# Tuning a minibinder against a bacterial carrier domain

The target is a bacterial carrier domain-containing protein, and the sequence used here may be just one domain of it.

Target sequence: MTRDQVIERLTDVLIDTFDDDDLVYRDDLTARDVAGWDSLSNIRFMVAVEQAFGTRLTIAQWQSMARVGDLVDLLTPAA

The binder is a helical minibinder of 76 residues.

Starting design: SSLSVSEYLAGLSPEERRERIRAFAALFPSFMIEKLDERAVEEFRRNLERLFGERYRDVIDEVIERLRRALAARRQ

Structure prediction before any mutation:
Amino acid sequence: MTRDQVIERLTDVLIDTFDDDDLVYRDDLTARDVAGWDSLSNIRFMVAVEQAFGTRLTIAQWQSMARVGDLVDLLTPAA
Amino acid sequence: SSLSVSEYLAGLSPEERRERIRAFAALFPSFMIEKLDERAVEEFRRNLERLFGERYRDVIDEVIERLRRALAARRQ
């Protein structure tokens, strides 16, 4: 998958999880930019991401992200 | 639509379920940790109880204790 393909799929997960049809992807997107992103929905988001990409991220990987663009980088295969 | 947390866990072994609960519940993305306070910890505990139920109370207690220690460390 290319980075743009990852962004497209991840944006769908974000919209679906947080019920935010107006969401526009930005690399610097954080939880404070997304209505409804709380502790409960964050767990649902993490499960949805791992299911959508068929992968498991480690605790260290989840903890390392400061913004959604970091998650995109983790999900993008090396070229 | 997203796969429910319950459906996700049902596909795992008993040992894997607890490990994944720890992974998802113990850590927030770093942008959420900045807002950690006692109210947020209590709300998170209630959310974990709602999501996982009484069966995983021991794991929930472990995660909450970890968060309370992190909160105490920030007050130094």

The site spans helices and loops of the target. The helices offer nonpolar side chains, including L40, I43, M46, V47 and W62, while the loops contribute A31, W37 and M65. Among the site's charged residues are D38, E50 and R56.

All structures and binding effects described here are computed predictions rather than measurements. Each trial makes one substitution in the running best, which is initially the starting design.

## 1. A23Q

Binder A23, in helix 2, rests against target I59. If A23Q were made, binding would probably be about the same. Glutamine keeps the I59 contact, and its amide finds no hydrogen-bond partner on the target, which may be why it adds little. The starting design stays.

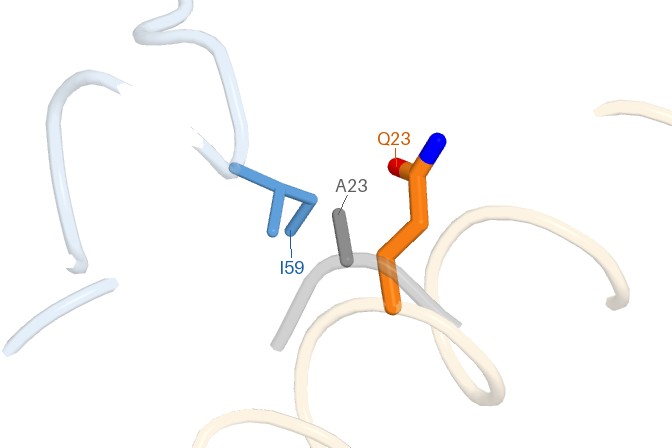
A23Q beside target I59, with the old side chain in gray, the new one in orange and target residues in blue. Each close-up shows one of several predicted models, with close polar atoms joined by dashes; the text counts only contacts that most of the models share.

## 2. K35Y

Binder K35 lies in a loop and has no consistent target contact in the starting design. Think of K35Y as neutral for predicted binding. Tyrosine reaches target A31 and R32, but new contacts need not bring a net gain. Lysine is retained.

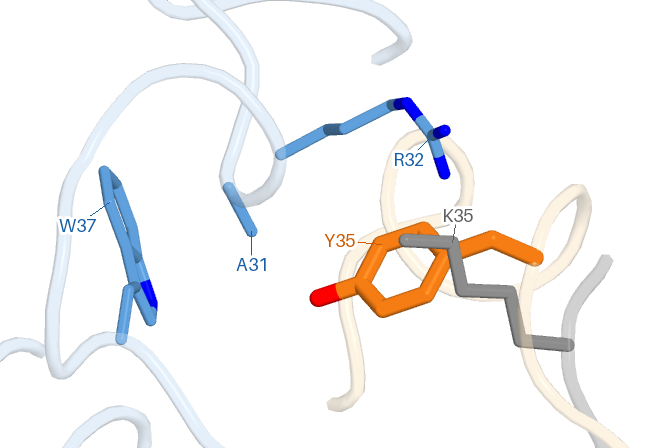
K35Y with target A31, R32 and W37.

## 3. L48P

Binder L48, in helix 3, only grazes target I43. The L48P variant is predicted to perform worse than the running best. It cannot be placed reliably on the target, so its contacts are unknown. Proline lacks the backbone NH needed for helical hydrogen bonding and plausibly distorts helix 3.

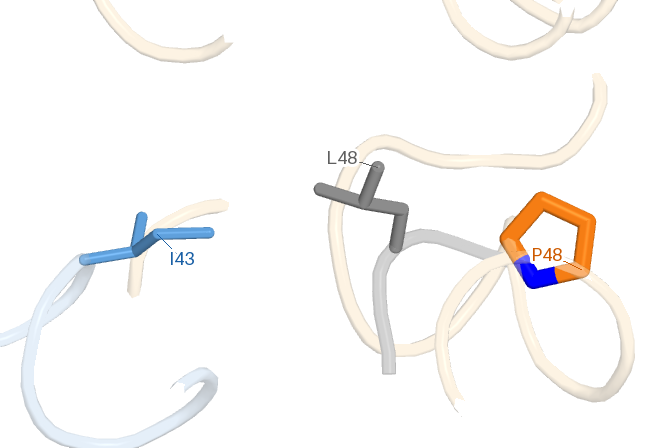
L48P laid onto the earlier design's pose, near target I43.

## 4. N47L

Binder N47, also in helix 3, hydrogen-bonds to target S39 and touches L40. The binder bearing N47L is expected to stick about as well as the running best. Leucine keeps the L40 contact but gives up the hydrogen bond, suggesting that this bond is dispensable here or offset by small shifts elsewhere. Asparagine stays.

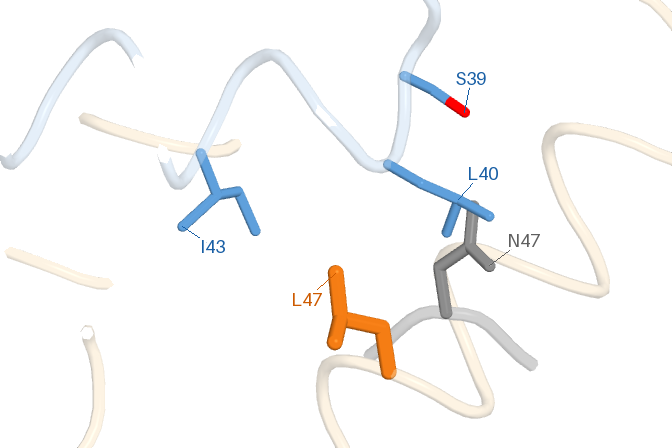
N47L with target S39, L40 and I43.

## 5. R20Y

Binder R20, in helix 2, forms a salt bridge with target E50 and a hydrogen bond to the L57 backbone, while lying against the positively charged R56. If R20Y is made, the binder is predicted to bind far better. Tyrosine lies against target E50 and R56 and hydrogen-bonds to both. A neutral ring probably relieves the repulsion from R56 while still offering E50 a partner. R20Y is carried forward as the running best.

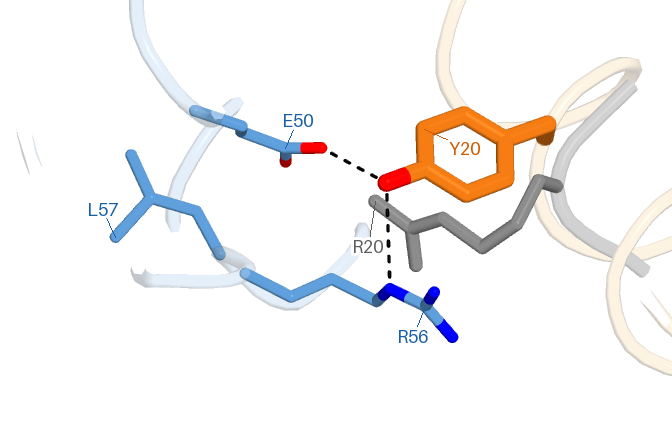
R20Y with target E50, R56 and L57.

## 6. N47D

In the new running best, binder N47 still hydrogen-bonds to target S39 and touches L40. If N47D were made, binding would probably be severely compromised. Aspartate keeps the L40 contact and loses the hydrogen bond. Leucine lost that bond harmlessly in the starting design, so the likelier problem is the negative charge, perhaps because target D38 is nearby.

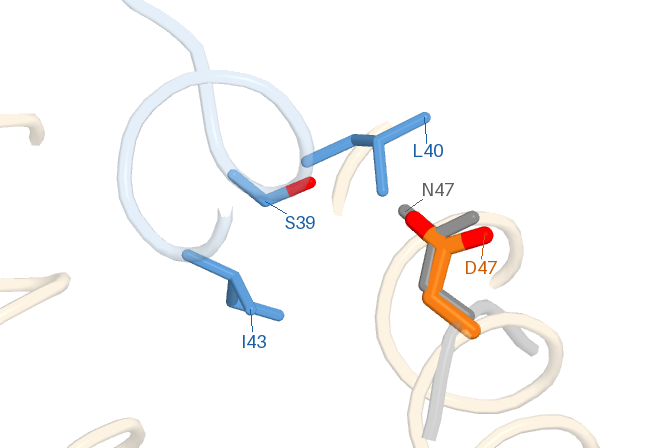
N47D with target S39, L40 and I43.

## 7. K35M

With R20Y in place, binder K35 touches target A31 and hydrogen-bonds to the target backbone at A31, V34, A35 and W37. Think of K35M as a large downgrade to predicted binding. Methionine retains only the nonpolar contact with A31. It approaches lysine's length but cannot donate hydrogen bonds to backbone carbonyls. The earlier tolerance of K35Y fits this reading, since lysine had no such network to lose then.

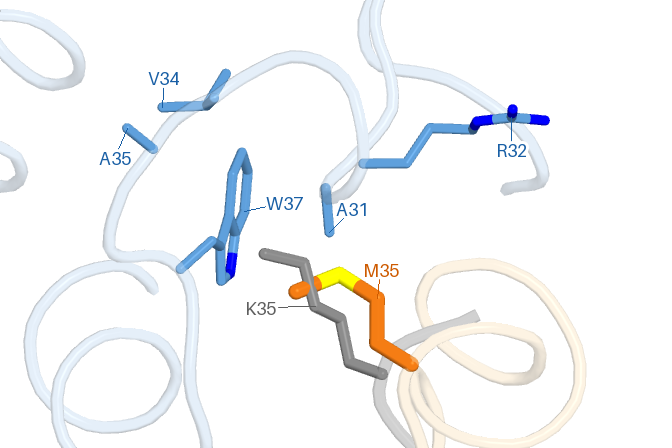
K35M with target A31, R32, V34, A35 and W37.

## 8. A26Q

Binder A26, in helix 2, makes only glancing contact with target I59, W62 and Q63. The A26Q variant is predicted to perform far worse than the running best. No dependable bound arrangement emerges, so contacts cannot explain the result. One possibility is that glutamine needs more room than this position allows.

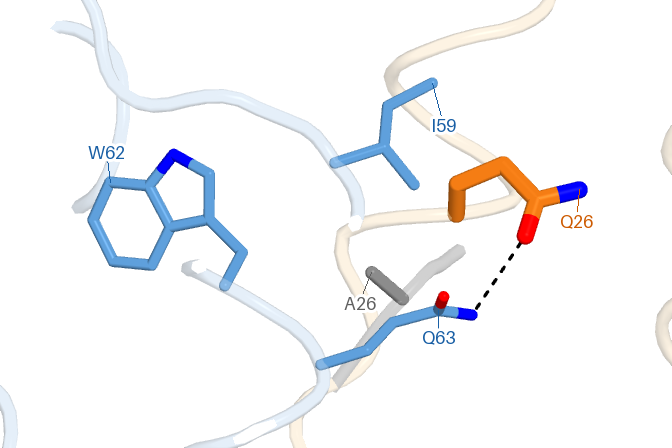
A26Q with target I59, W62 and Q63.

## 9. F24Y

Binder F24, in helix 2, sits against target I43, M46 and V47. The binder bearing F24Y is expected to stick far worse than the running best. Tyrosine contacts target N42, I43 and M46 but leaves V47, and binder Y20 no longer rests on target R56. The added hydroxyl is probably costly to accommodate on this nonpolar patch.

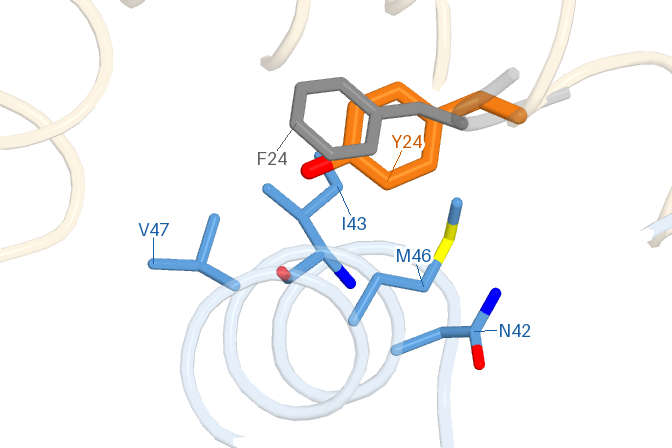
F24Y with target N42, I43, M46 and V47.

## 10. F24L

This trial replaces the same binder ring, over target I43, M46 and V47, with leucine. If F24L is made, the binder is predicted to bind far worse. Leucine reaches I43 and M46 but misses V47. Together with F24Y, this suggests that the patch needs both the size and the nonpolar character of phenylalanine.

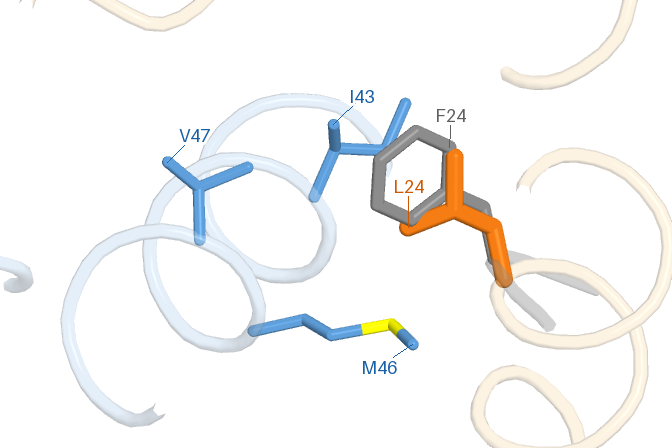
F24L with target I43, M46 and V47.

## 11. S4E

Binder S4, in helix 1, has no lasting contact with the target. If S4E were made, binding would be expected to improve. Glutamate makes no lasting contact either. Elsewhere, binder S30 gains a hydrogen bond to the target M65 backbone and binder K35 settles against target W37, while binder L3 loses a backbone hydrogen bond to target Q51.

No direct contact explains the gain, although glutamate near the start of a helix can stabilize it. S4E joins R20Y in the running best.

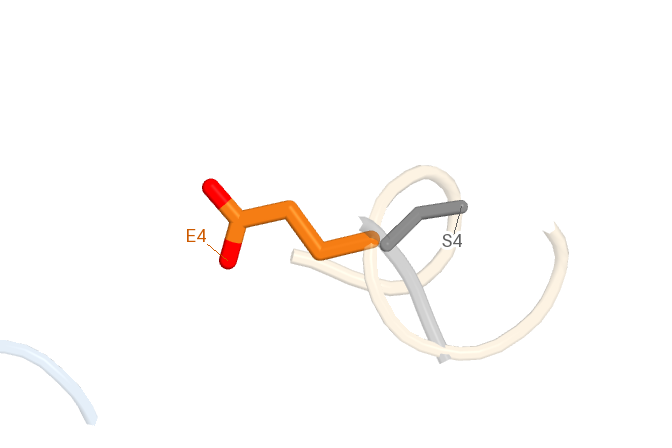
S4E, with no target residue close enough to draw.

## 12. N47D

With S4E now present, binder N47 keeps its hydrogen bond to target S39 and its contact with L40. Think of N47D as a major downgrade to modelled binding. This time aspartate preserves both interactions and adds a hydrogen bond to the L40 backbone. That strengthens the inference that the cost lies in charge, through repulsion or the loss of water around a carboxylate.

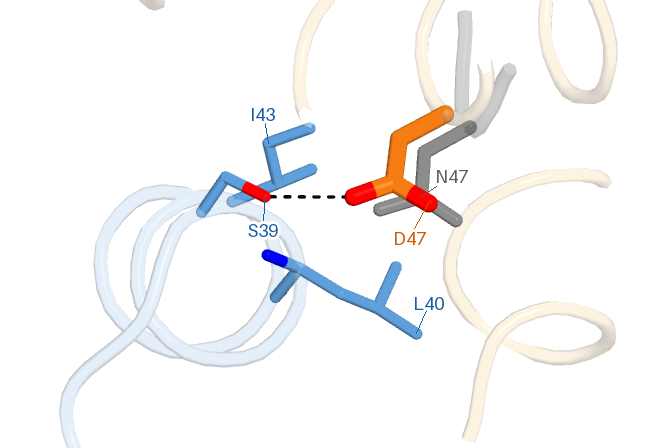
N47D beside target S39, L40 and I43.

## 13. F44L

Binder F44, in helix 3, lies against target S39 and I43. The F44L variant is computed to perform far worse than the running best. Leucine still touches S39 but falls short of I43, so the ring's reach over that nonpolar side chain probably matters.

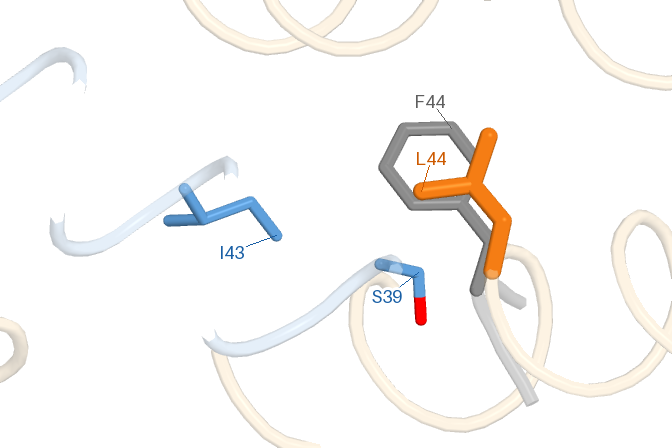
F44L with target S39 and I43.

## 14. L27F

Binder L27, in helix 2, nestles among target M46, W62 and M65. The binder bearing L27F is predicted to stick far worse than the running best. Phenylalanine keeps those neighbours and adds target N42. However, binder M32 and K35 no longer rest on target A31, and K35 loses its hydrogen bond to target A35. The extra bulk may push the adjoining binder loop out of position.

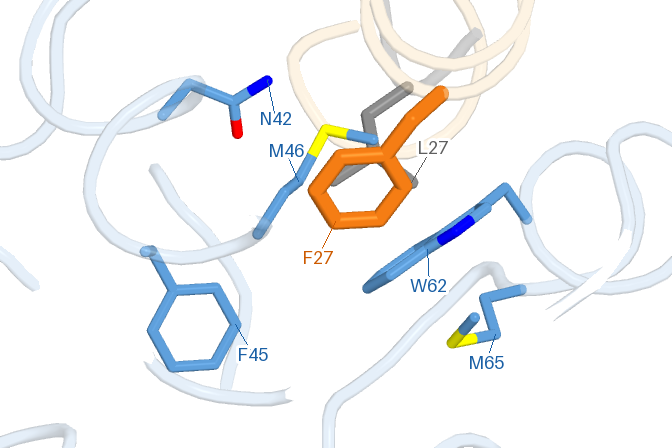
L27F with target N42, F45, M46, W62 and M65.

## 15. K35Q

Binder K35 hydrogen-bonds to the target backbone at A31, V34, A35 and W37, and lies against A31 and W37. If K35Q is made, the binder is expected to bind far worse. Glutamine touches A31 but hydrogen-bonds only to the W37 backbone. A shorter, neutral amide apparently cannot replace lysine's ammonium group among these carbonyls.

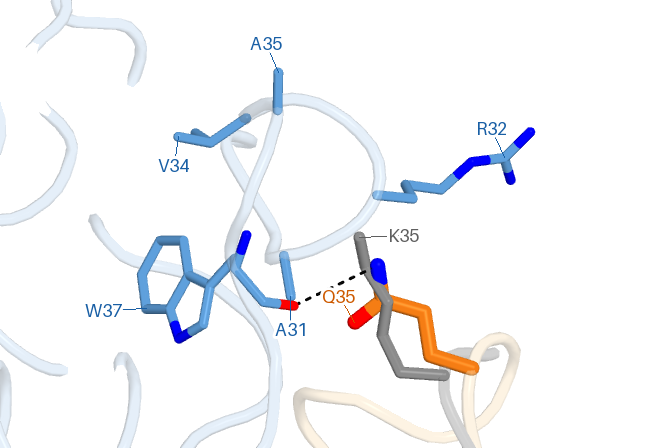
K35Q with target A31, R32, V34, A35 and W37.

## 16. S1W

Binder S1, at the N terminus, just brushes target R44. If S1W were made, predicted binding would be badly compromised. Tryptophan reaches target L40, while hydrogen bonds from binder S30 to target M65 and from binder N47 to target S39 disappear. Accommodating the large ring may shift the binder, though the contacts do not establish a cause.

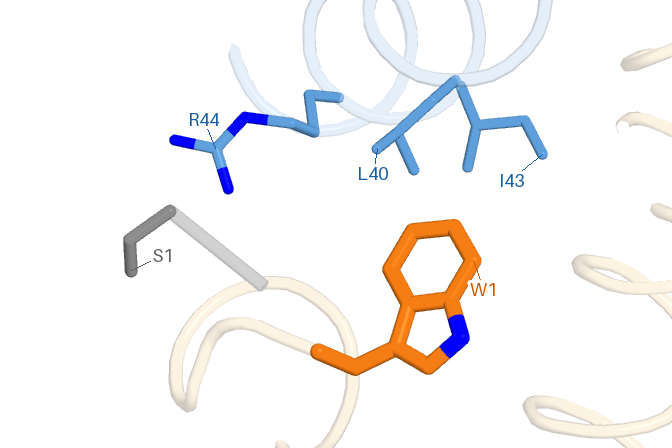
S1W with target L40, I43 and R44, the old binder laid onto the new pose.

## The resulting design

The best design overall is S4E/R20Y, which is predicted to bind far better than the starting design. R20Y supplies the larger step.

Final sequence: SSLEVSEYLAGLSPEERREYIRAFAALFPSFMIEKLDERAVEEFRRNLERLFGERYRDVIDEVIERLRRALAARRQ

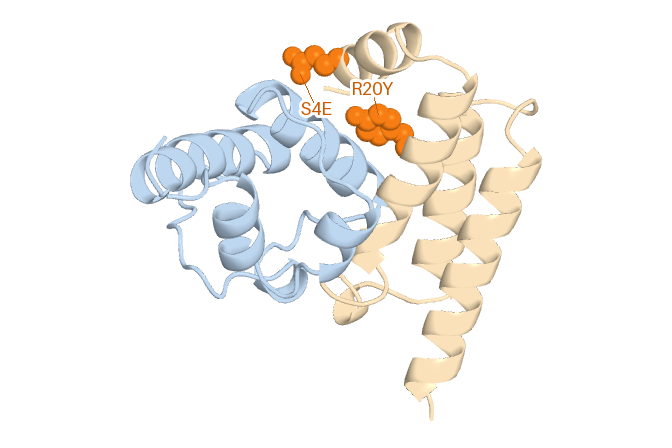
The whole final complex, with the target in pale blue, the binder in pale orange and the S4E/R20Y side chains as orange spheres.

## What this target wants from a binder

The predictions favor a closely fitted nonpolar core: binder F24 over target I43, M46 and V47, binder F44 reaching target I43, and binder L27 among target M46, W62 and M65. Binder F31 and M32 extend the interface onto the target's loops, though neither is varied here.

Around that core, they favor a neutral, hydrogen-bonding tyrosine at binder position 20, facing target E50 and R56, and lysine at binder position 35, facing the target's loop backbone. Glutamate at binder position 4 helps, apparently indirectly.

In the binder, the predictions argue against shrinking F24 or F44, adding a hydroxyl to F24, or adding bulk at positions 1, 26 or 27. They also disfavor negative charge at 47, proline at 48, and replacing K35 once it engages the target backbone.